The starting design was a 67-residue minibinder modelled against the sigma-54 factor interaction domain of LuxO, a regulatory protein from Vibrio cholerae serotype O1. None of these binders was made or assayed, and all structures and binding effects are predictions.

Target sequence: IIGNSGPMLAMKADIDVVAPSQFNILIHGETGVGKELVARTIHQRSNRKRQPLVYVNCAAIPENLLESELFGHVKGAFTGADRARMGKFALADGGTLFLDEIGELPLSAQSKILRALQNHEIQPVGQDRVQTVDVRILAATNRDLKKEVEAGRFRADLYHRLSVYPIYVPPLRERKGDLSLLAGYFVEQARRKLGITQLKLHGDVLSQLIQYPWPGNVRELEHVINRAAL

Starting binder: MEKTITLKVKFELEINGKTVLILEDAFERGHPIQGDNGKFKMYDRLNKAWMELERNSDGTFLARRID

Computed backbone of the complex, before any changes:
């Protein structure tokens, strides 16, 4: 993880402390701050590092398919279920499941996730029997989950189970001094990808980049640098 | 400079021999993590500073900026 700003050092310290634990982790941060990298780092420093790390973006899956993706289905469970499929929870058994954009989950999926956390049980779509799983949950969101609970869109019991050790990923604008490091890294990556012998960021350009608030954070910086390299 | 502050601690966790204070306002501040000297260290996002914290007998904390 690139960055030596105060907030980033604090986040790295949190990761070092919590990664070897068995706690489920809630990772909060704006879009593009690198929550997936944080989750991968937690897994890599955990006692489950040799076990599966399974990724799910809750916002990228249509709501009507989400339960099947998470929990699997038997053949014929719904129109189009031509084959049985193992769900993401079963794939992560013994390991870690990263649920990105967890605030996008419908209440029905939240209830089933809570059951998995409490009872170590899942039920594939179309199957009457439950299966036992042991999964560490790493969850990420850019939403204010407390407000989502108040609005009835997020279960209070699930929120409290996920938020025992919350991790804040600072936006790029709060990471004083880290932008230069990241910019240099992305310039070098762009140089290598394009086969260019030399690519450097002019000092005047760097000063302008430092003043920009970066609403898309690290992802936006990468895109801007890649576009400028062309 | 030292100040006495009140922190609203939601949980005290022990993880690998380290005490961590989970604050009710953890996203606005940070997690005080106990060091080898028994005092807590936190990057406090409200103060934008590294803080060293020592718990007083009345439950308040003596806070000192260390950066």
């Amino acid at each position: 993880i690139i960055g030596n700003s105060g907030p980033m050092l604090a986040m790295k310290a949190d990761i070092d402390v919590v990664a070897p634990s068995q706690f489920n982790i809630l990772i909060h941060g704006e879009t593009g701050v690198g929550k997936e990298l944080v989750a991968r780092t937690i897994h890599q420093r955990s006692n489950r590092k040799r076990q599966p790390l399974v990724y799910v973006n809750c916002a990228a899956i249509p709501e009507n398919l989400l339960e099947s993706e998470l929990f699997g289905h038997v053949k014929g469970a719904f129109t189009g279920a031509d084959r049985a499929r193992m769900g993401k929870f079963a794939l992560a058994d013994g390991g870690t499941l990263f649920l990105d954009e967890i605030g996008e989950l419908p209440l029905s999926a939240q209830s089933k996730i809570l059951r998995a956390l409490q009872n170590h049980e899942i039920q594939p779509v179309g199957q009457d029997r439950v299966q036992t799983v042991d999964v560490r949950i790493l969850a990420a969101t850019n939403r204010d989950l407390k407000k989502e609970v108040e609005a009835g869109r997020f279960r209070a019991d699930l929120y409290h189970r996920l938020s025992v050790y919350p991790i804040y990923v600072p936006p790029l604008r709060e990471r004083k001094g880290d932008l230069s490091l990241l910019a240099g890294y992305f310039v070098e990556q762009a140089r290598r990808k394009l086969g260019i012998t030399q690519l450097k960021l002019h000092g005047d350009v760097l000063s302008q980049l430092i003043q920009y608030p970066w609403p898309g954070n690290v992802r936006e910086l990468e895109h801007v640098i890649n576009r400028a390299a062309l | 400079m030292e100040k006495t502050i009140t922190l609203k601690v939601k949980f005290e966790l022990e993880i690998n021999g380290k005490t961590v204070l989970i604050l009710e306002d953890a996203f606005e501040r940070g997690h005080p993590i106990q060091g080898d000297n028994g005092k807590f260290k936190m990057y406090d996002r409200l103060n934008k500073a590294w803080m060293e914290l020592e718990r007083n007998s009345d439950g308040t904390f003596l806070a000192r900026r260390i950066d």

The binder's strands laid Leu13, Ile15, Val20 and Ile22 across a hydrophobic patch formed by target Val17, Phe23, Val164 and Tyr165. Binder Ile33 met Ala13 and Val17 on a target helix, while binder Tyr43 and Trp50 covered that helix's beginning, from Gly6 to Ala10. From the binder's loops, Phe27 rested against target His28, Pro166 and Tyr168, and Arg45 also reached Tyr168. Binder His31 lay against target Asp14, Tyr165 and Pro166, hydrogen bonding to the Pro166 backbone.

## Variant 1: position 27

Tryptophan in place of binder Phe27 left predicted affinity about the same. The larger ring kept the old contacts, added target Leu26 and Ile167, and hydrogen bonded to target Tyr159. The extra contact brought no evident benefit, and the starting design remained the running best.

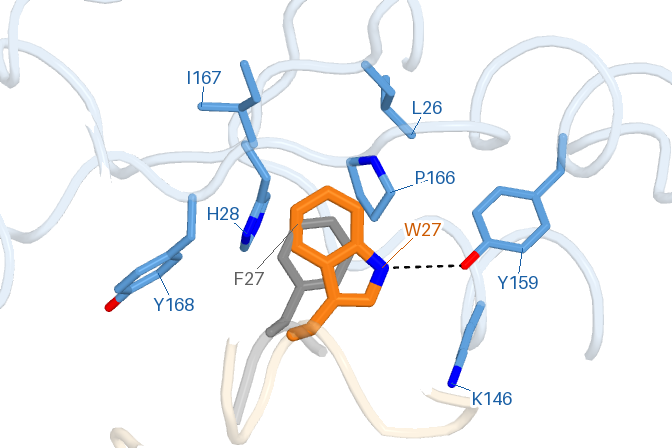
Tryptophan (orange) in place of binder Phe27 (gray), with target residues in blue, including Leu26, His28, Tyr159 and Pro166. Dashes in these pictures mark polar contacts in a single prediction; the text counts only contacts that most of the models share.

## Variant 2: positions 31 and 45

With tyrosine in place of His31 and isoleucine in place of Arg45, the binder was predicted to bind far worse. It could no longer be placed reliably on the target. Losing the histidine's hydrogen bond to target Pro166 may have mattered, as may losing the arginine's contact with target Tyr168, but the effects could not be separated.

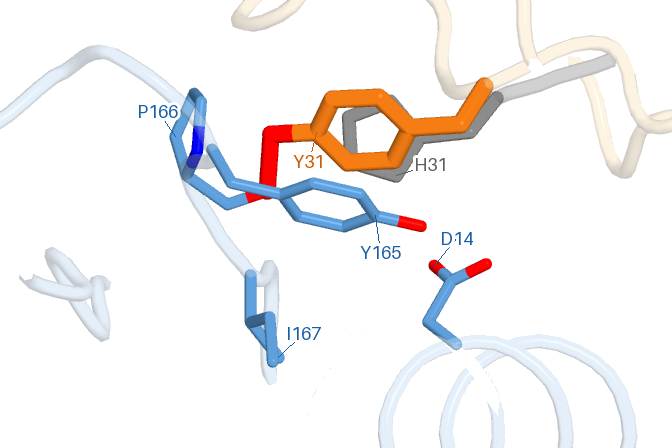
Tyrosine in place of binder His31, with target Asp14, Tyr165, Pro166 and Ile167.

## Variant 3: position 33

Predicted affinity was lower with tyrosine in place of binder Ile33. Isoleucine had touched target Ala13 and Val17, whereas tyrosine kept only Ala13. Binder Ile15 also left target Val17 and Tyr165 for Ser21, suggesting that the bulky ring disturbed the neighbouring hydrophobic fit.

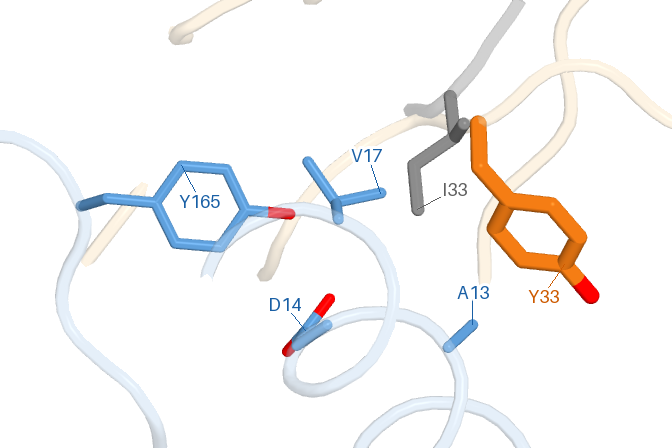
Tyrosine in place of binder Ile33, beside target Ala13, Asp14, Val17 and Tyr165.

## Variant 4: position 33

Leucine in place of binder Ile33 caused a large predicted loss. No dependable binding arrangement emerged, so its contacts could not be read. Leucine matches isoleucine in size and is similarly hydrophobic, which points to shape: isoleucine branches nearer the backbone, a feature that suits strands and may fit target Ala13 and Val17 better.

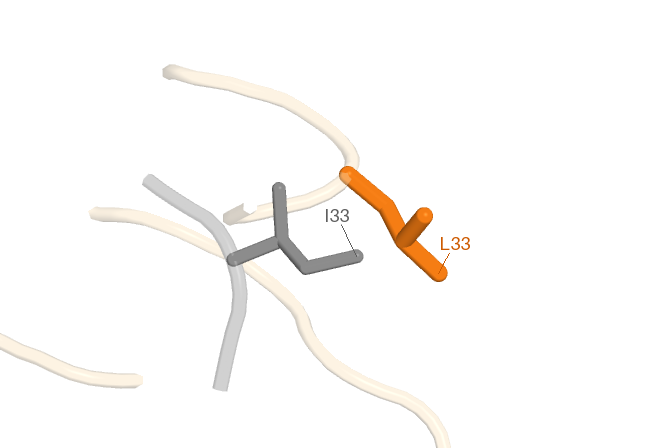
Leucine in place of binder Ile33, with the earlier binder overlaid on the variant's pose.

## Variant 5: positions 11 and 27

Glutamate in place of binder Phe11, together with proline in place of Phe27, left predicted binding essentially unchanged. Phe11 had only grazed target Val164, and glutamate made no lasting contact. Proline kept target His28 but gave up Pro166 and Tyr168, so the Phe27 ring may have been contributing little in this design. Neither substitution was kept.

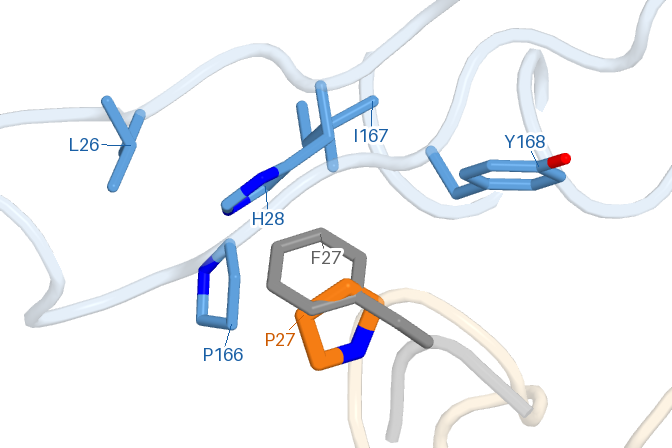
Proline in place of binder Phe27, near target Leu26, His28, Pro166 and Tyr168.

## Variant 6: positions 10 and 22

Histidine in place of binder Lys10 and methionine in place of Ile22 gave a probable predicted loss. The lysine had brushed target His160 and Ser163, while histidine found no regular partner. Methionine still met target Tyr165, but binder Phe27 lost target Pro166 and Tyr168, and binder His31 lost target Asp14. Either substitution might have shifted those loop residues.

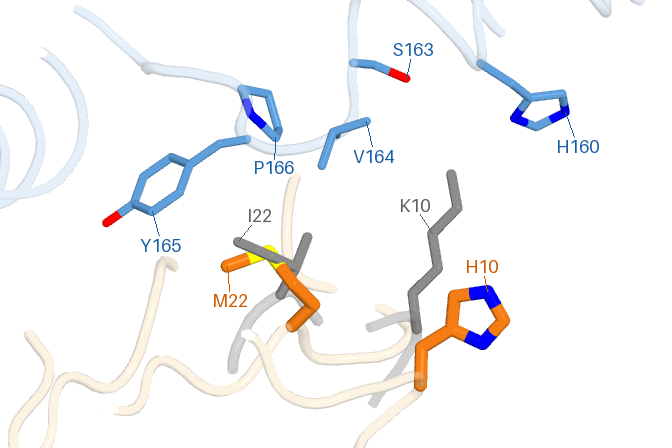
Methionine in place of binder Ile22 and histidine in place of Lys10, with target His160, Ser163 and Tyr165.

## Variant 7: positions 27 and 50

A binder carrying histidine in place of Phe27 and tyrosine in place of Trp50 was predicted to bind worse. Histidine hydrogen bonded to target His28 but lost Pro166 and Tyr168. Tyrosine hydrogen bonded to the backbone of target Gly6 and Ala10 but gave up packing against Leu9 and Ala10. The new hydrogen bonds, which must compete with water, perhaps failed to repay the lost nonpolar contact.

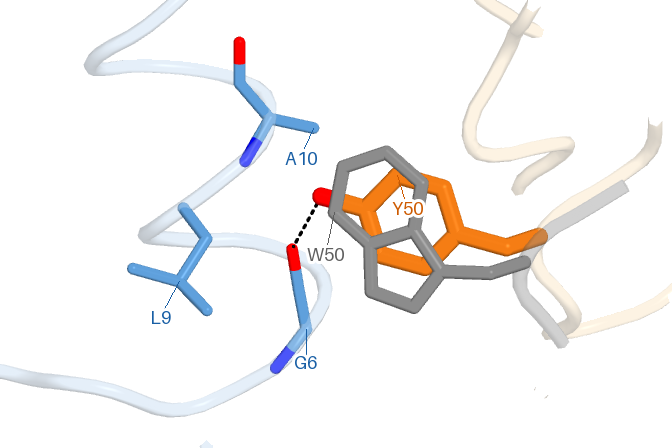
Tyrosine in place of binder Trp50, beside target Gly6, Leu9 and Ala10.

## Variant 8: positions 46 and 51

Predicted affinity was higher with isoleucine in place of binder Leu46 and tyrosine in place of Met51. Neither position consistently touched the target, before or after. Elsewhere, binder Asn16 reached target Pro20, and binder Phe27 exchanged target His28 and Tyr168 for Leu26 and Tyr159. The effect was presumably indirect, through the binder's shape or seating, and could not be assigned to either substitution. Both were carried forward in the new running best.

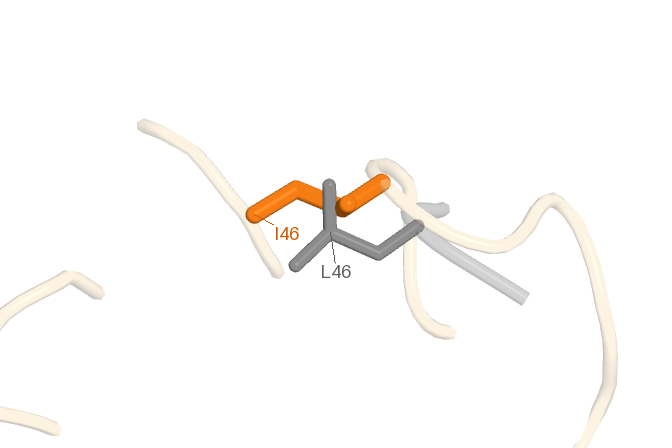
Isoleucine in place of binder Leu46, with no target residue near enough to show.

## Variant 9: position 27

On this background, tryptophan in place of binder Phe27 gave a slight predicted gain. It retained target Leu26, Tyr159 and Pro166, left Ser163, and added His28, Asp144, Leu145 and Lys146. The same substitution had been neutral in the starting design, so the changes at positions 46 and 51 may have positioned the loop to use a broader ring. Trp27 joined the running best.

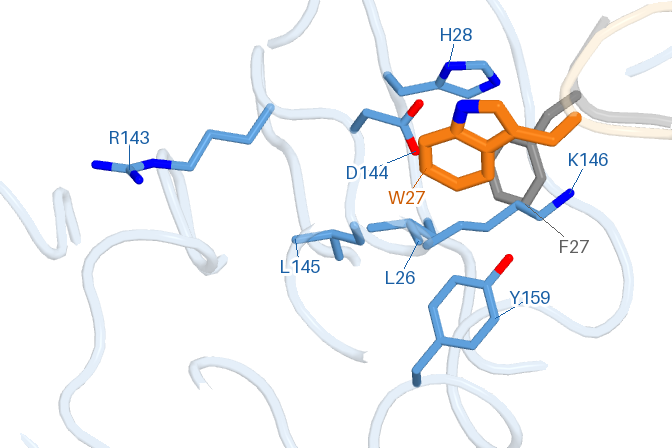
Tryptophan in place of binder Phe27, among target Leu26, His28, Asp144, Leu145, Lys146 and Tyr159.

## Variant 10: positions 18 and 43

Leucine in place of binder Lys18 and methionine in place of Tyr43 lowered predicted affinity. Position 18 lost its faint contact with target Val17, and methionine kept target Pro7 and Ala10 but not Gly6. Binder Ile15 and Ile33 both came away from target Val17, and Ile15 from Tyr165 too. That loosening could explain the result, whichever substitution caused it.

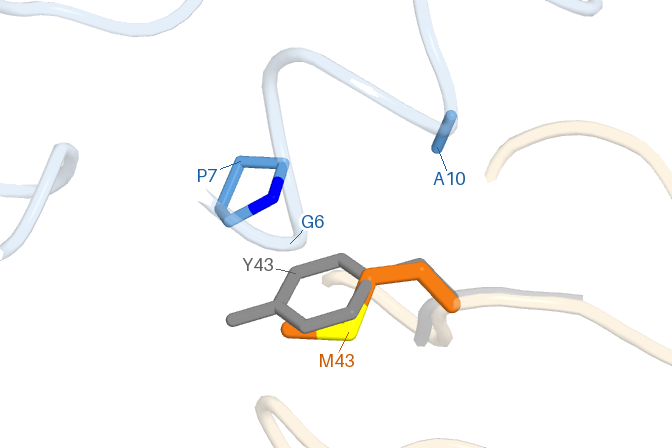
Methionine in place of binder Tyr43, beside target Gly6, Pro7 and Ala10.

## Variant 11: position 33

With aspartate in place of Ile33, the binder was predicted to bind far worse. Its placement on the target became uncertain. Target Ala13 and Val17, the isoleucine's partners, offer nothing to offset a buried charge, and aspartate is poorly suited to strands, so both effects may have contributed.

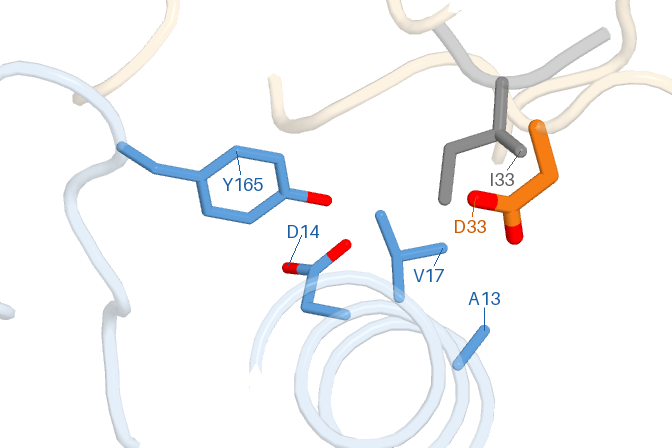
Aspartate in place of binder Ile33, with target Ala13, Asp14, Val17 and Tyr165.

## Variant 12: position 33

Tyrosine in place of binder Ile33, now made in the updated running best, again produced a predicted loss. It held target Ala13 without Val17, and binder Ile15 once more traded target Val17 and Tyr165 for Ser21. The repeated pattern suggested a local misfit that the intervening substitutions had not relieved.

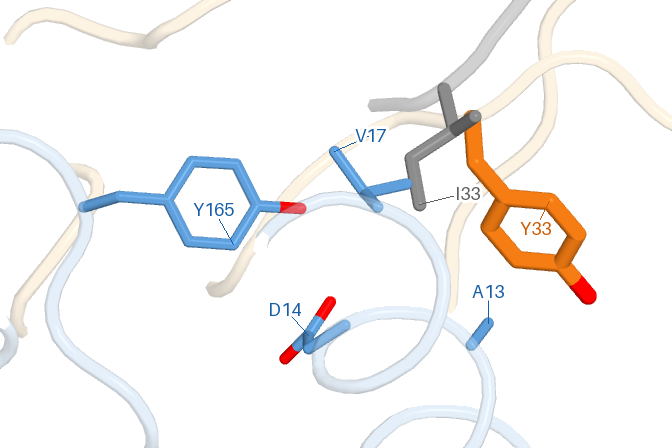
Tyrosine in place of binder Ile33, near target Ala13, Asp14, Val17 and Tyr165.

## Variant 13: position 13

Lysine in place of binder Leu13 made predicted affinity slightly higher. Leucine had rested against target Phe23, whereas lysine only skimmed Phe23 and Val164. Binder Asn16 gained a hydrogen bond to the backbone of target Asp16, which may have helped, since the contacts at position 13 did not themselves explain the gain. This variant became the running best.

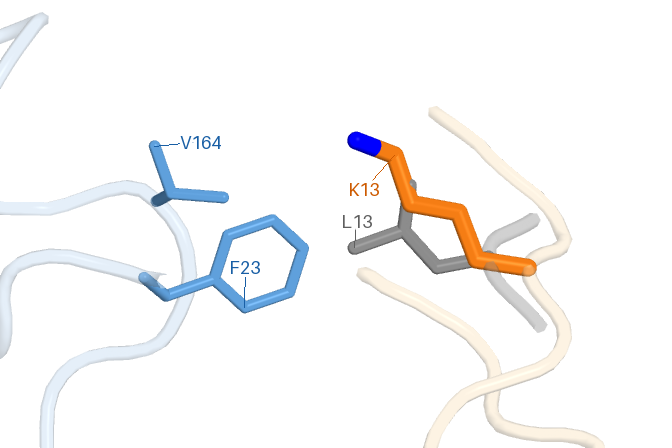
Lysine in place of binder Leu13, beside target Phe23 and Val164.

## Variant 14: position 27

Arginine in place of binder Trp27 brought a predicted loss. It formed a salt bridge with target Asp144 but surrendered the ring's broad contact, including target Leu26, Leu145, Tyr159 and Pro166. Binder Glu28 also lost its salt bridge to target Lys146. The new charge pair was apparently a poor exchange for these interactions.

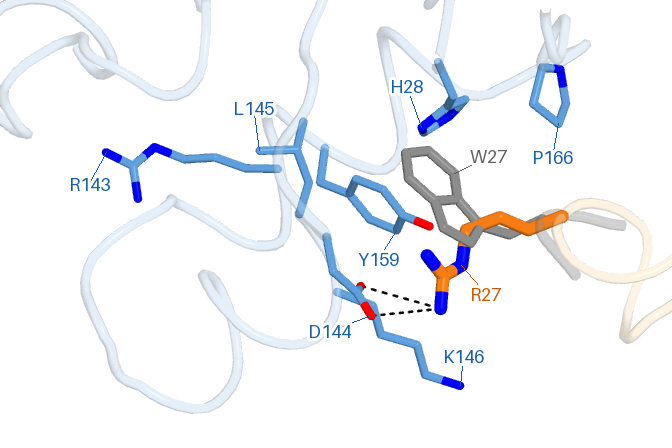
Arginine in place of binder Trp27, with target His28, Asp144, Lys146 and Tyr159.

## Variant 15: positions 33 and 43

The binder with tyrosine in place of Ile33 and tryptophan in place of Tyr43 was predicted to bind worse. Tryptophan added target Gly6 to the existing Pro7 contact, but binder positions 33 and 15 both lost target Val17. This resembled the variants with Tyr33 alone, making it the likelier cause and leaving the effect of Trp43 unresolved.

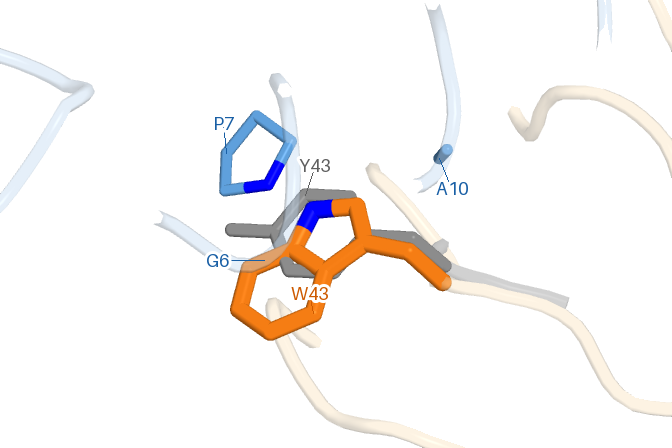
Tryptophan in place of binder Tyr43, beside target Gly6, Pro7 and Ala10.

## Variant 16: position 34

Predicted affinity stayed roughly level with methionine in place of binder Gln34. Neither side chain engaged the target consistently. Binder Asn16 moved its hydrogen bond from the backbone of target Asp16 to that of Val17, among other small rearrangements. The substitution was not kept.

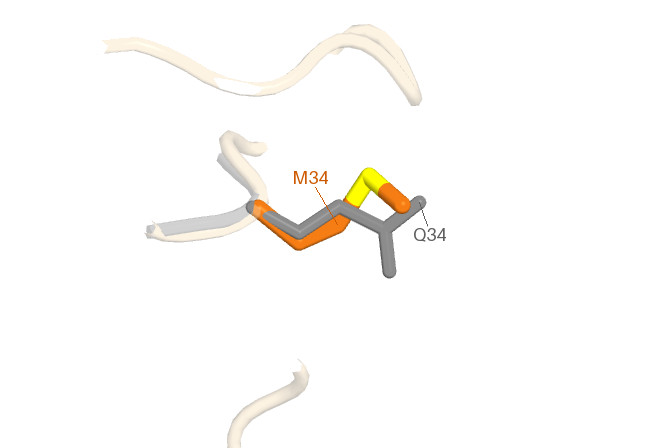
Methionine in place of binder Gln34, with no target residue close enough to appear.

## Variant 17: position 27

Aspartate in place of binder Trp27 lowered predicted affinity. It made a salt bridge with target Lys146 and a hydrogen bond to Tyr159, but the ring's packing disappeared, and binder Glu28 lost its own bridge to Lys146. As with arginine, polar contacts seemed unable to replace the coverage that tryptophan gave.

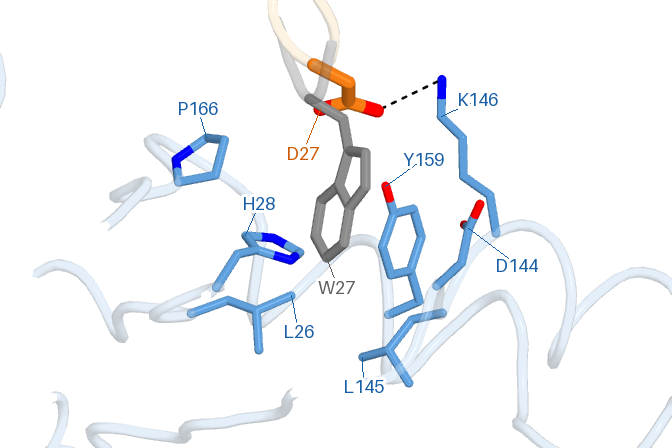
Aspartate in place of binder Trp27, with target Leu26, His28, Lys146 and Tyr159.

## The final design

Variant 13 was the best overall, carrying lysine in place of Leu13, tryptophan in place of Phe27, isoleucine in place of Leu46 and tyrosine in place of Met51. It was predicted to bind far better than the starting design, with moderate confidence in the modelled interface.

Final binder: MEKTITLKVKFEKEINGKTVLILEDAWERGHPIQGDNGKFKMYDRINKAWYELERNSDGTFLARRID

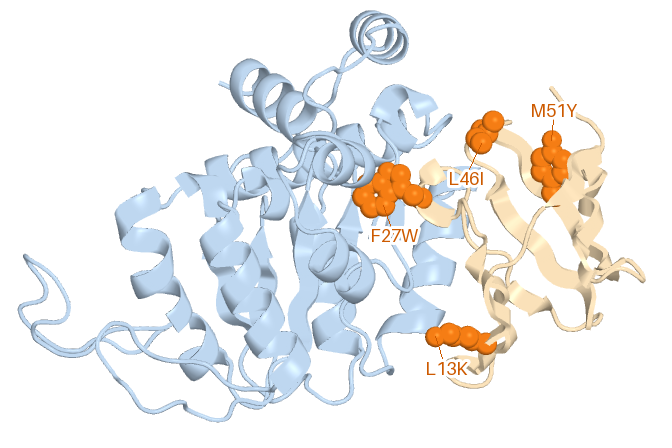
The final complex, with the target pale blue, the binder pale orange and side chains that differ from the start as orange spheres.

## What the predictions favored for this target

The predictions favored close hydrophobic contact with target Ala13, Val17, Phe23 and Tyr165, supplied by binder Ile15, Val20, Ile22 and Ile33. Position 33 appeared to need isoleucine's shape, since tyrosine, leucine and aspartate all lowered predicted affinity. Every variant in which binder Ile15 left target Val17 was also a predicted loss.

At binder position 27, tryptophan was favored for the surface around target Leu26, Leu145, Tyr159 and Pro166, although its small advantage over phenylalanine appeared only with Ile46 and Tyr51, a pair outside the interface. Polar support came from binder Asn16 and His31 hydrogen bonding to the target backbone, and from binder Glu28 pairing with target Lys146. Lysine was slightly preferred to leucine at binder position 13.

The predictions also leaned toward keeping binder His31, Tyr43, Arg45 and Trp50, though these were changed only in paired substitutions. They argued most clearly against replacing Ile33, and against exchanging Trp27 for a charged side chain, even one that formed a salt bridge.